# Editing a minibinder against a DjlA-domain protein

The target is a co-chaperone DjlA N-terminal domain-containing protein from Erysipelotrichaceae, and the sequence used here may be just one domain of it.

Target sequence: MDDQEKRAYAEAILYAANRETGVSSSEFDYFEDFCRKQQMSGEEMREISAEITEGSRTLSEILCSIQNPESQRRLLYDLACMCDTDAGISETELQFLNEVSQMLKIDERTSKEIIRIAQALTMLERQRDRLISGEE

Starting minibinder, 74 residues: SEREKKQAEVKALFELLKRVKKNISKETVKNMRNTLQEVYIVYYEDSTPEEIKEANKTLAEIKKELKKVLKEAE

In silico complex, binder last:
């Protein structure tokens, strides 16, 4: 993933975390984790945060910078994981994921499979963590 | 570490904001969320003592305001 694509990917994650006045520490954790794994600086993170806060780029503009098909599908998967809670993915979140999928030109069948797999895997991860911790 | 403690405090305030967001304007929710994100990034890597001092002050102000909103919602 080149530097331009890395930045656009991080922008998409934070955009999703901040849309429609959503507030979640776990969604910001996805942004932080991605930036840390990509070795992005605090300065780059500040630039991205300011950009998303100001609304200076649209979702379409951000997603246009992600041209690698593997990156496009992985982004949809990551966003689906971010949207999935113990209560599942709401109708509003599904609409957002479908908009992202359309902008990334992922066919409807593949998109539904990616979202379904994200839901199944996040559910299993939560179960694993509960069993390991001995709680809930 | 002190940095990790501050990061945890920011995350706790994200959750408090989520609990009370219906009791305040959408603009105020957006501003508080954005401020918490900026403060978190200050704690993400080494920042100047001045940046940390300002972030600590901002964090205390948001915490005070969110606790006030929570109390009024009850």

The site takes in a target loop running from E20 to S24, the helix after it (S25, F28, D29, E32, R36) and a further helical stretch (G42, E43, M45, R46, S49, T53). The binder faces it mainly with helices 1 and 2.

All structures and binding effects on this page are computed, not measured. Each variant is made from the best design so far, called the template, and compared with it. Edits always refer to binder residues.

## K30R

K30R likely leaves complex formation unaffected. The lysine on helix 2 has no steady contact with the target, and the arginine only grazes target T21. Nearby, binder K26 settles against target T21 and binder R33 hydrogen-bonds to the backbone of target E20, with no evident benefit. The starting design remains the template.

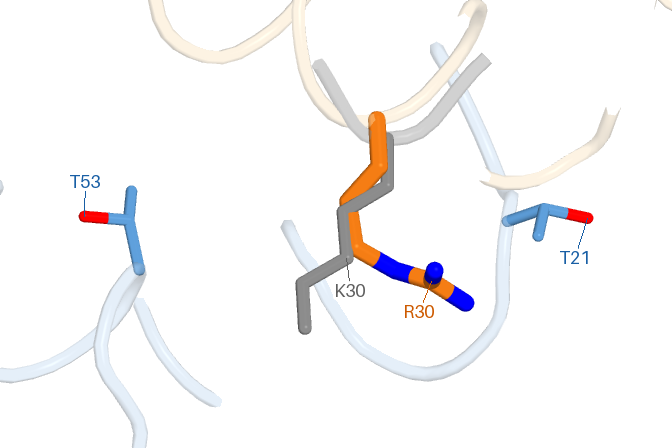
K30R near target T21 and T53, with the old side chain in gray, the new one in orange and target residues in blue. Each close-up shows one of several predicted models, with close polar atoms joined by dashes; the text goes by what most predictions agree on, which may be fewer bonds.

## K21R

Against the template, K21R is predicted to leave binding about the same. The lysine on helix 1 skims target T21, and the arginine skims both T21 and V23. The edit preserves the charge at a position with little contact, which may be why it matters so little. It is not kept.

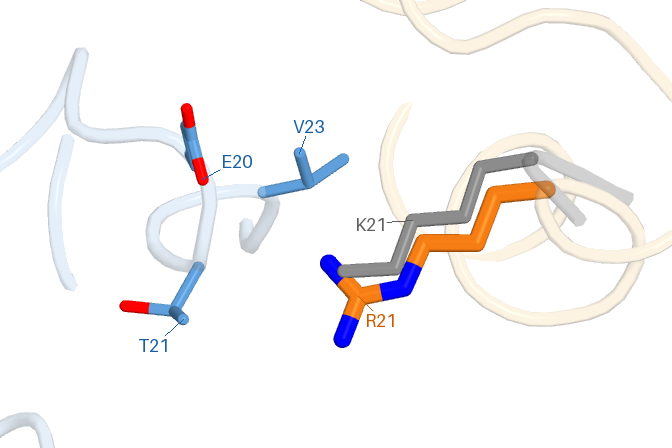
K21R beside target E20, T21 and V23.

## K18D

I'd call K18D a big winner for predicted binding. The lysine on helix 1 only brushes target V23, whereas the aspartate rests against target S25 and hydrogen-bonds to its backbone. S25 sits at the start of a helix, where backbone NH groups are typically free and a short, negatively charged side chain is a natural partner. That is a plausible source of the gain.

The surroundings shift too. Binder F14 reaches target S24, and binder K26 and K30 reach target T21, while binder E15 loses its hydrogen bond to target S25 and binder R33 leaves target N18. This variant becomes the template.

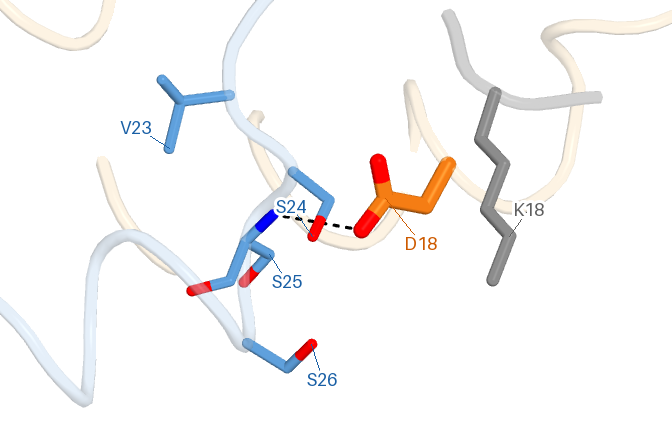
K18D with target V23, S24, S25 and S26.

## D18Q

D18Q likely disfavors complex formation by a wide margin. The glutamine gives up the hydrogen bond to the backbone of target S25 and makes only glancing contact with target G22, V23 and S24. Binder R33 also loses a hydrogen bond to target T21. Both lysine and glutamine miss the S25 backbone, which suggests that this position needs aspartate's short reach, its charge or both. The template keeps D18.

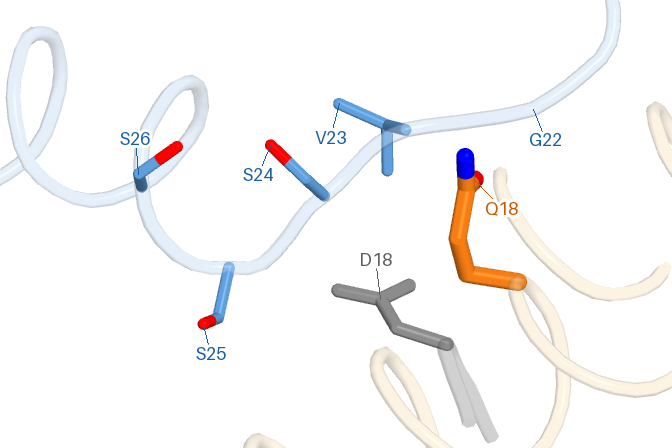
D18Q along the target stretch from G22 to S26.

## I41L

Against the template, I41L is predicted to give a better binder. The isoleucine on helix 2 lies against target M45 and R46. The leucine retains those contacts, reaches target F28 and gains a hydrogen bond from its own backbone to target R46. Leucine branches one carbon farther from the backbone, which may let a side chain of the same size fit this largely nonpolar patch better. L41 joins the template.

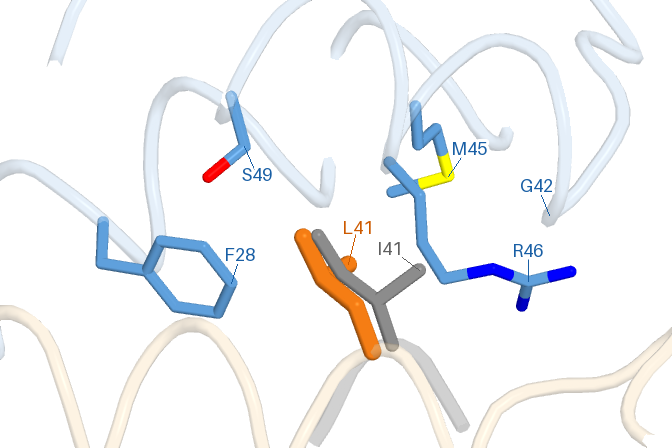
I41L among target F28, G42, M45, R46 and S49.

## E15L and R33Q

I'd call E15L with R33Q a loser for predicted binding. Position 15 on helix 1 hardly meets target S25 with either side chain. On helix 2, R33 hydrogen-bonds to the backbone and side chain of target T21 and lies along target G22, V23 and S24. The glutamine bonds to the G22 backbone instead and covers only G22 and V23. The reduced hold on the loop is a reasonable suspect, but the edits are not tested separately. Neither is kept.

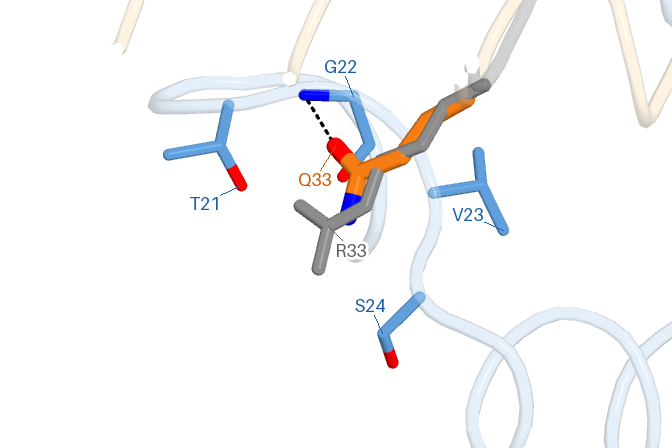
R33Q at the target loop residues T21, G22, V23 and S24.

## K53A

K53A likely makes no real difference to complex formation. The position is on helix 3, and neither lysine nor alanine makes steady contact with the target, so there is apparently little to gain or lose. The template stays as it is.

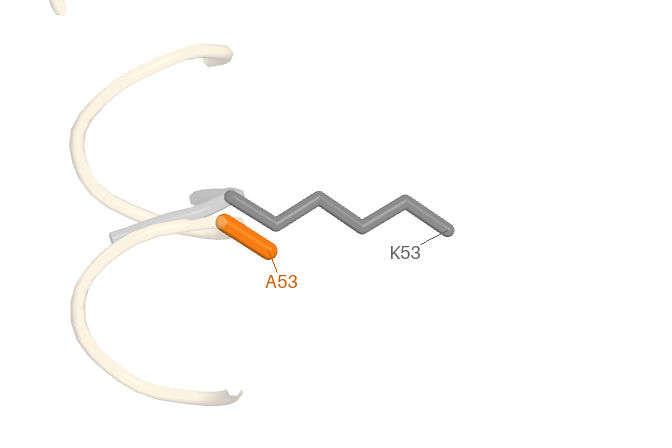
K53A, with no target residue close enough to be drawn.

## Y44K

Against the template, Y44K is predicted to give a much poorer binder. The tyrosine near the end of helix 2 lies across target E32, G42 and M45. The lysine forms a salt bridge with E32 and still meets M45, but leaves G42. Binder L41 and E45 lose their backbone-mediated hydrogen bonds to target R46 and G42, respectively, although binder E45 and E51 gain salt bridges with target R46.

A broad ring can cover the flat surface at a glycine in a way that a thin, flexible chain cannot, and exposed salt bridges seem a poor substitute. Y44 stays.

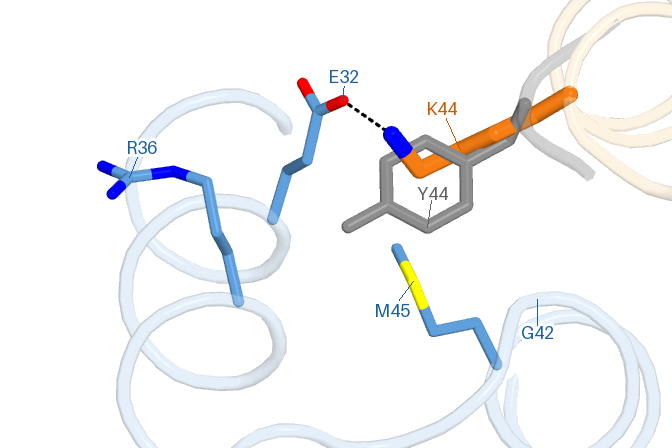
Y44K with target E32, R36, G42 and M45.

## K30R and R33D

I'd call K30R with R33D a heavy loser for predicted binding. R30 keeps the lysine's contact with target T21 and adds hydrogen bonds to target N18 and the E20 backbone. D33 still meets target G22 and V23 and bonds to the V23 backbone, but loses the arginine's contacts with T21 and S24. Binder D18 also loses its bond to the backbone of target S25.

K30R alone is about neutral on the starting design, so suspicion falls on R33D, which puts a short acid near an already acidic target surface. The template has changed since that comparison, however, so this remains an inference. Both edits are dropped.

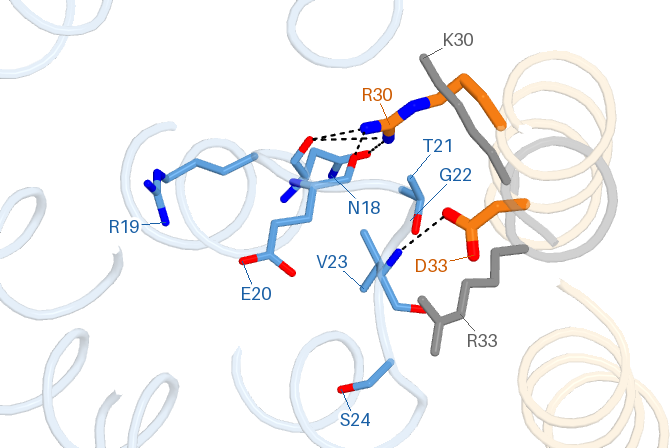
R33D and K30R along the target stretch from N18 to S24.

## Y40R

Y40R likely disfavors complex formation strongly. The tyrosine on helix 2 sits against target F28 and E32 and hydrogen-bonds to E32. The arginine still meets F28 and forms salt bridges with target D29 and E32, while binder K11 loses its own bridge to E32. The new charge may compete with K11 for the same acids, and it is probably a poorer neighbor for the F28 ring than a largely nonpolar side chain. Y40 stays.

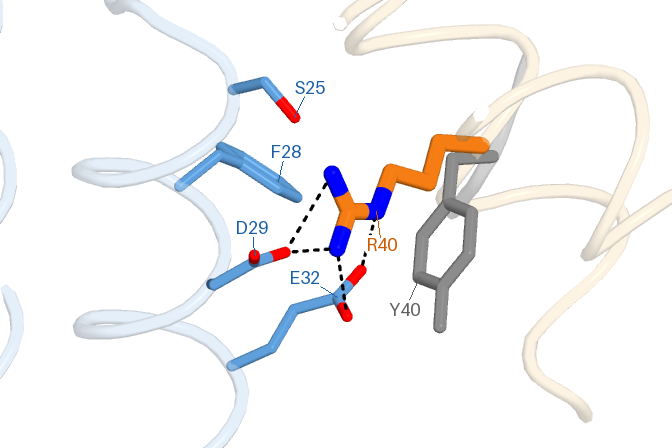
Y40R facing target S25, F28, D29 and E32.

## N34Q

Against the template, N34Q is predicted to bind about equally well. The asparagine on helix 2 just reaches target T53, and the longer glutamine rests against it more fully. That extra contact at the edge of the site appears to count for little, and the edit is not adopted.

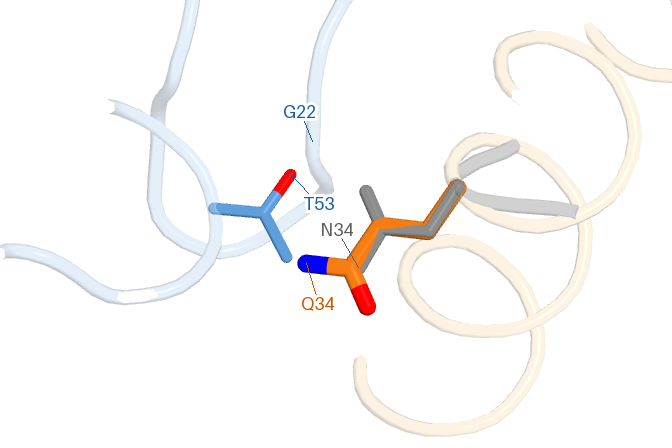
N34Q near target G22 and T53.

## D46E

I'd call D46E neutral for predicted binding. The aspartate, in the loop after helix 2, hydrogen-bonds to the backbone of target G42 and, through its own backbone, to target R46. The glutamate has no steady contact, but binder E51 gains a salt bridge with target R46. Either the changes offset each other or these bonds contribute little. The template keeps D46.

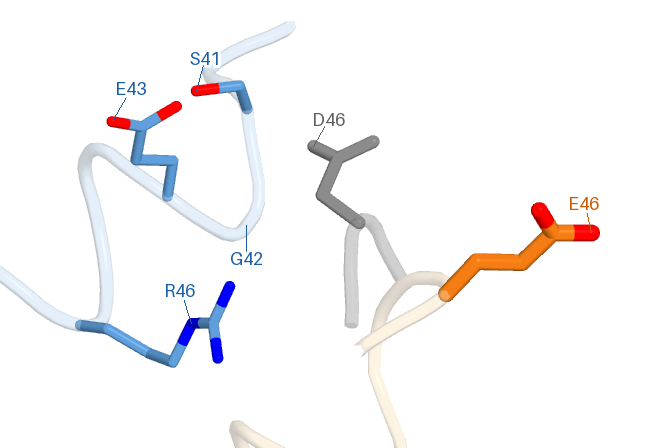
D46E near target S41, G42, E43 and R46.

## F14M and E45A

F14M with E45A likely favors complex formation. On helix 1, the phenylalanine touches target S24, S25 and F28, whereas the methionine touches only F28. In the loop after helix 2, the alanine stays against target G42 but lacks the glutamate's hydrogen bonds to G42 and R46. Elsewhere, binder K11 reaches target F28, binder Q37 trades a bond to target S49 for one to the V23 backbone, and the backbone of binder D46 bonds to target E43. Binder L41 loses its backbone bond to target R46.

Both edited positions lose contacts, so their own contacts do not explain the gain. Smaller side chains may let the neighbors settle better, but neither edit can be credited alone. Both enter the template.

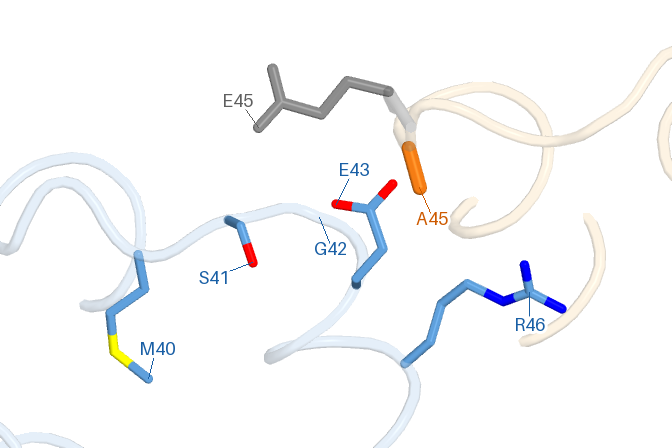
E45A beside target M40, S41, G42, E43 and R46.

## K26A and E51Q

Against the template, K26A with E51Q is predicted to leave binding essentially unchanged. K26 on helix 2 forms a salt bridge with target E20 and touches T21, and E51 on helix 3 forms one with target R46. Their replacements retain only faint contact. Close like-charge pairings also disappear, between binder E15 and target D29 and between binder D46 and target E43. The bridges may be worth little, or the relief of repulsion may offset their loss. Neither edit is carried forward.

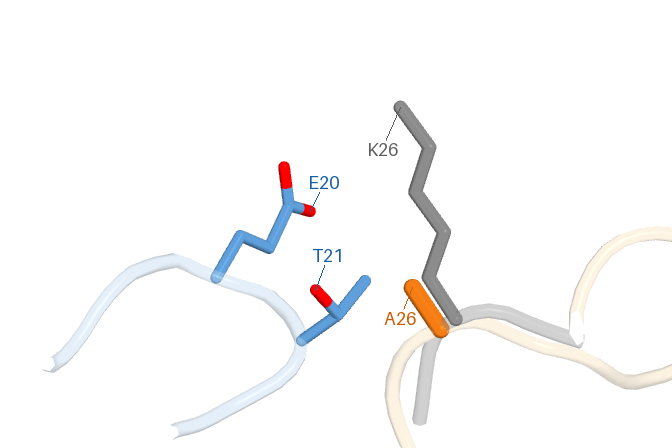
K26A next to target E20 and T21.

## R33K and L41Y

I'd call R33K with L41Y a major loser for predicted binding. The lysine keeps the positive charge and bonds to the backbone of target V23, but loses the arginine's contacts with target T21 and S24. The tyrosine keeps the leucine's partners and adds target F31 and S49. Meanwhile, binder A45 leaves target G42, and binder Q37 switches from the V23 backbone to target S49.

Lysine may be unable to reproduce arginine's hydrogen bonding, or the bulkier ring may shift the helix. This variant cannot separate the two, and the template keeps R33 and L41.

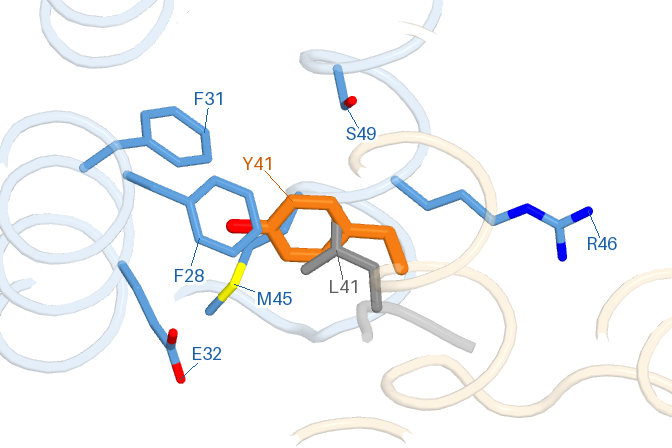
L41Y among target F28, F31, E32, M45, R46 and S49.

## N34Q on the updated template

With M14 and A45 now present, N34Q again likely leaves complex formation unaffected. This time both asparagine and glutamine only graze target T53, which supports the view that the position is peripheral. N34 stays.

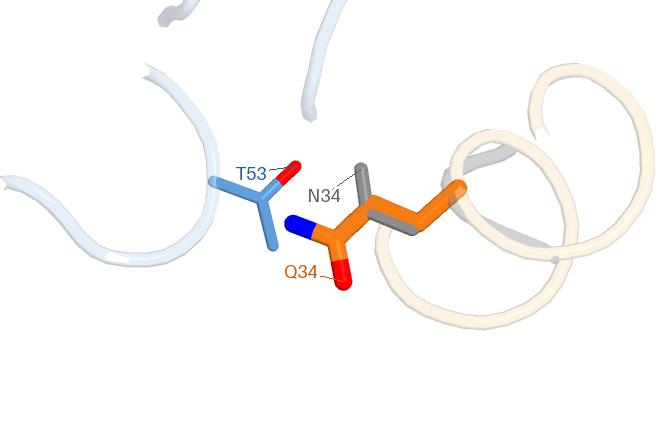
N34Q beside target T53.

## Y40I

Against the template, Y40I is predicted to bind about as well. The isoleucine keeps the contact with target F28 but loses the tyrosine's contact and hydrogen bond with target E32. Binder Y44 moves off target G42 and hydrogen-bonds to target E32 and R36, which may compensate and suggests that its ring need not rest on G42. Taken with Y40R, this points to nonpolar contact with F28 as the main job of position 40. The template keeps Y40.

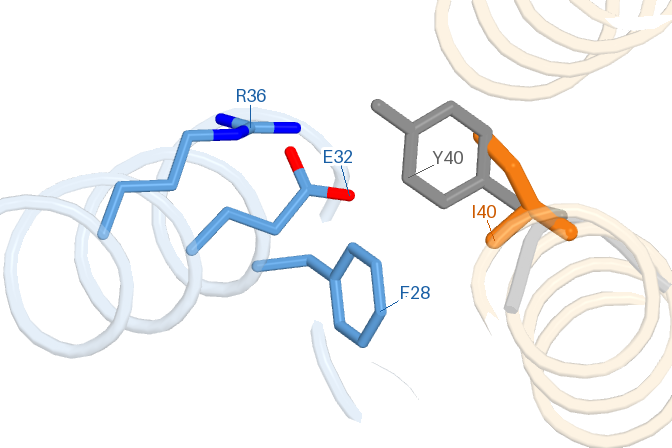
Y40I with target F28, E32 and R36.

## The best design

The best design carries F14M, K18D, I41L and E45A. It is predicted to bind far better than the starting design, and its interface is modelled with confidence.

Final sequence: SEREKKQAEVKALMELLDRVKKNISKETVKNMRNTLQEVYLVYYADSTPEEIKEANKTLAEIKKELKKVLKEAE

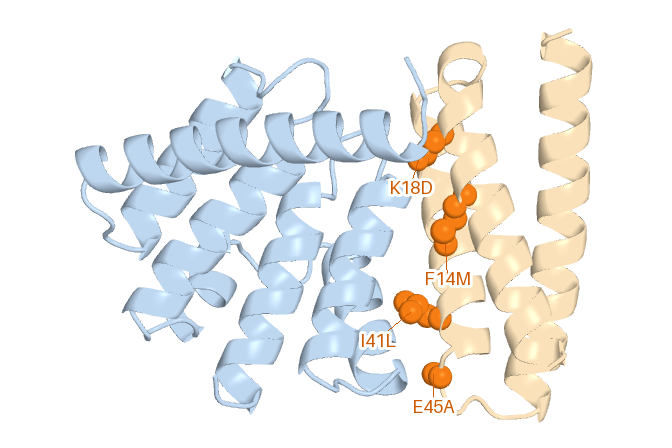
The final complex, with the target in pale blue, the binder in pale orange and side chains that differ from the start as orange spheres.

## What the target wants

The predictions favor a nonpolar core around target F28 and M45. Binder position 41 does better with leucine than isoleucine, position 40 accepts tyrosine or isoleucine, and position 44 prefers tyrosine to lysine. M14 and A45 flank this core and are favored as a pair.

At the target loop and the start of the next helix, the predictions favor well-placed hydrogen bonds. The clearest case is aspartate at binder position 18, meeting the backbone of target S25. Arginine at binder position 33, reaching target T21, also looks worth keeping. Every variant that replaces it fares worse, although each carries a second edit.

The predictions argue against lysine or glutamine at position 18, and against trading the tyrosines at 40 and 44 for the positive side chains tried, even though these form salt bridges with target acids. Tyrosine at 41 is suspect but untested alone. The edits tried at binder positions 21, 34, 46 and 53, at 30 alone, and at 26 and 51 together make little predicted difference.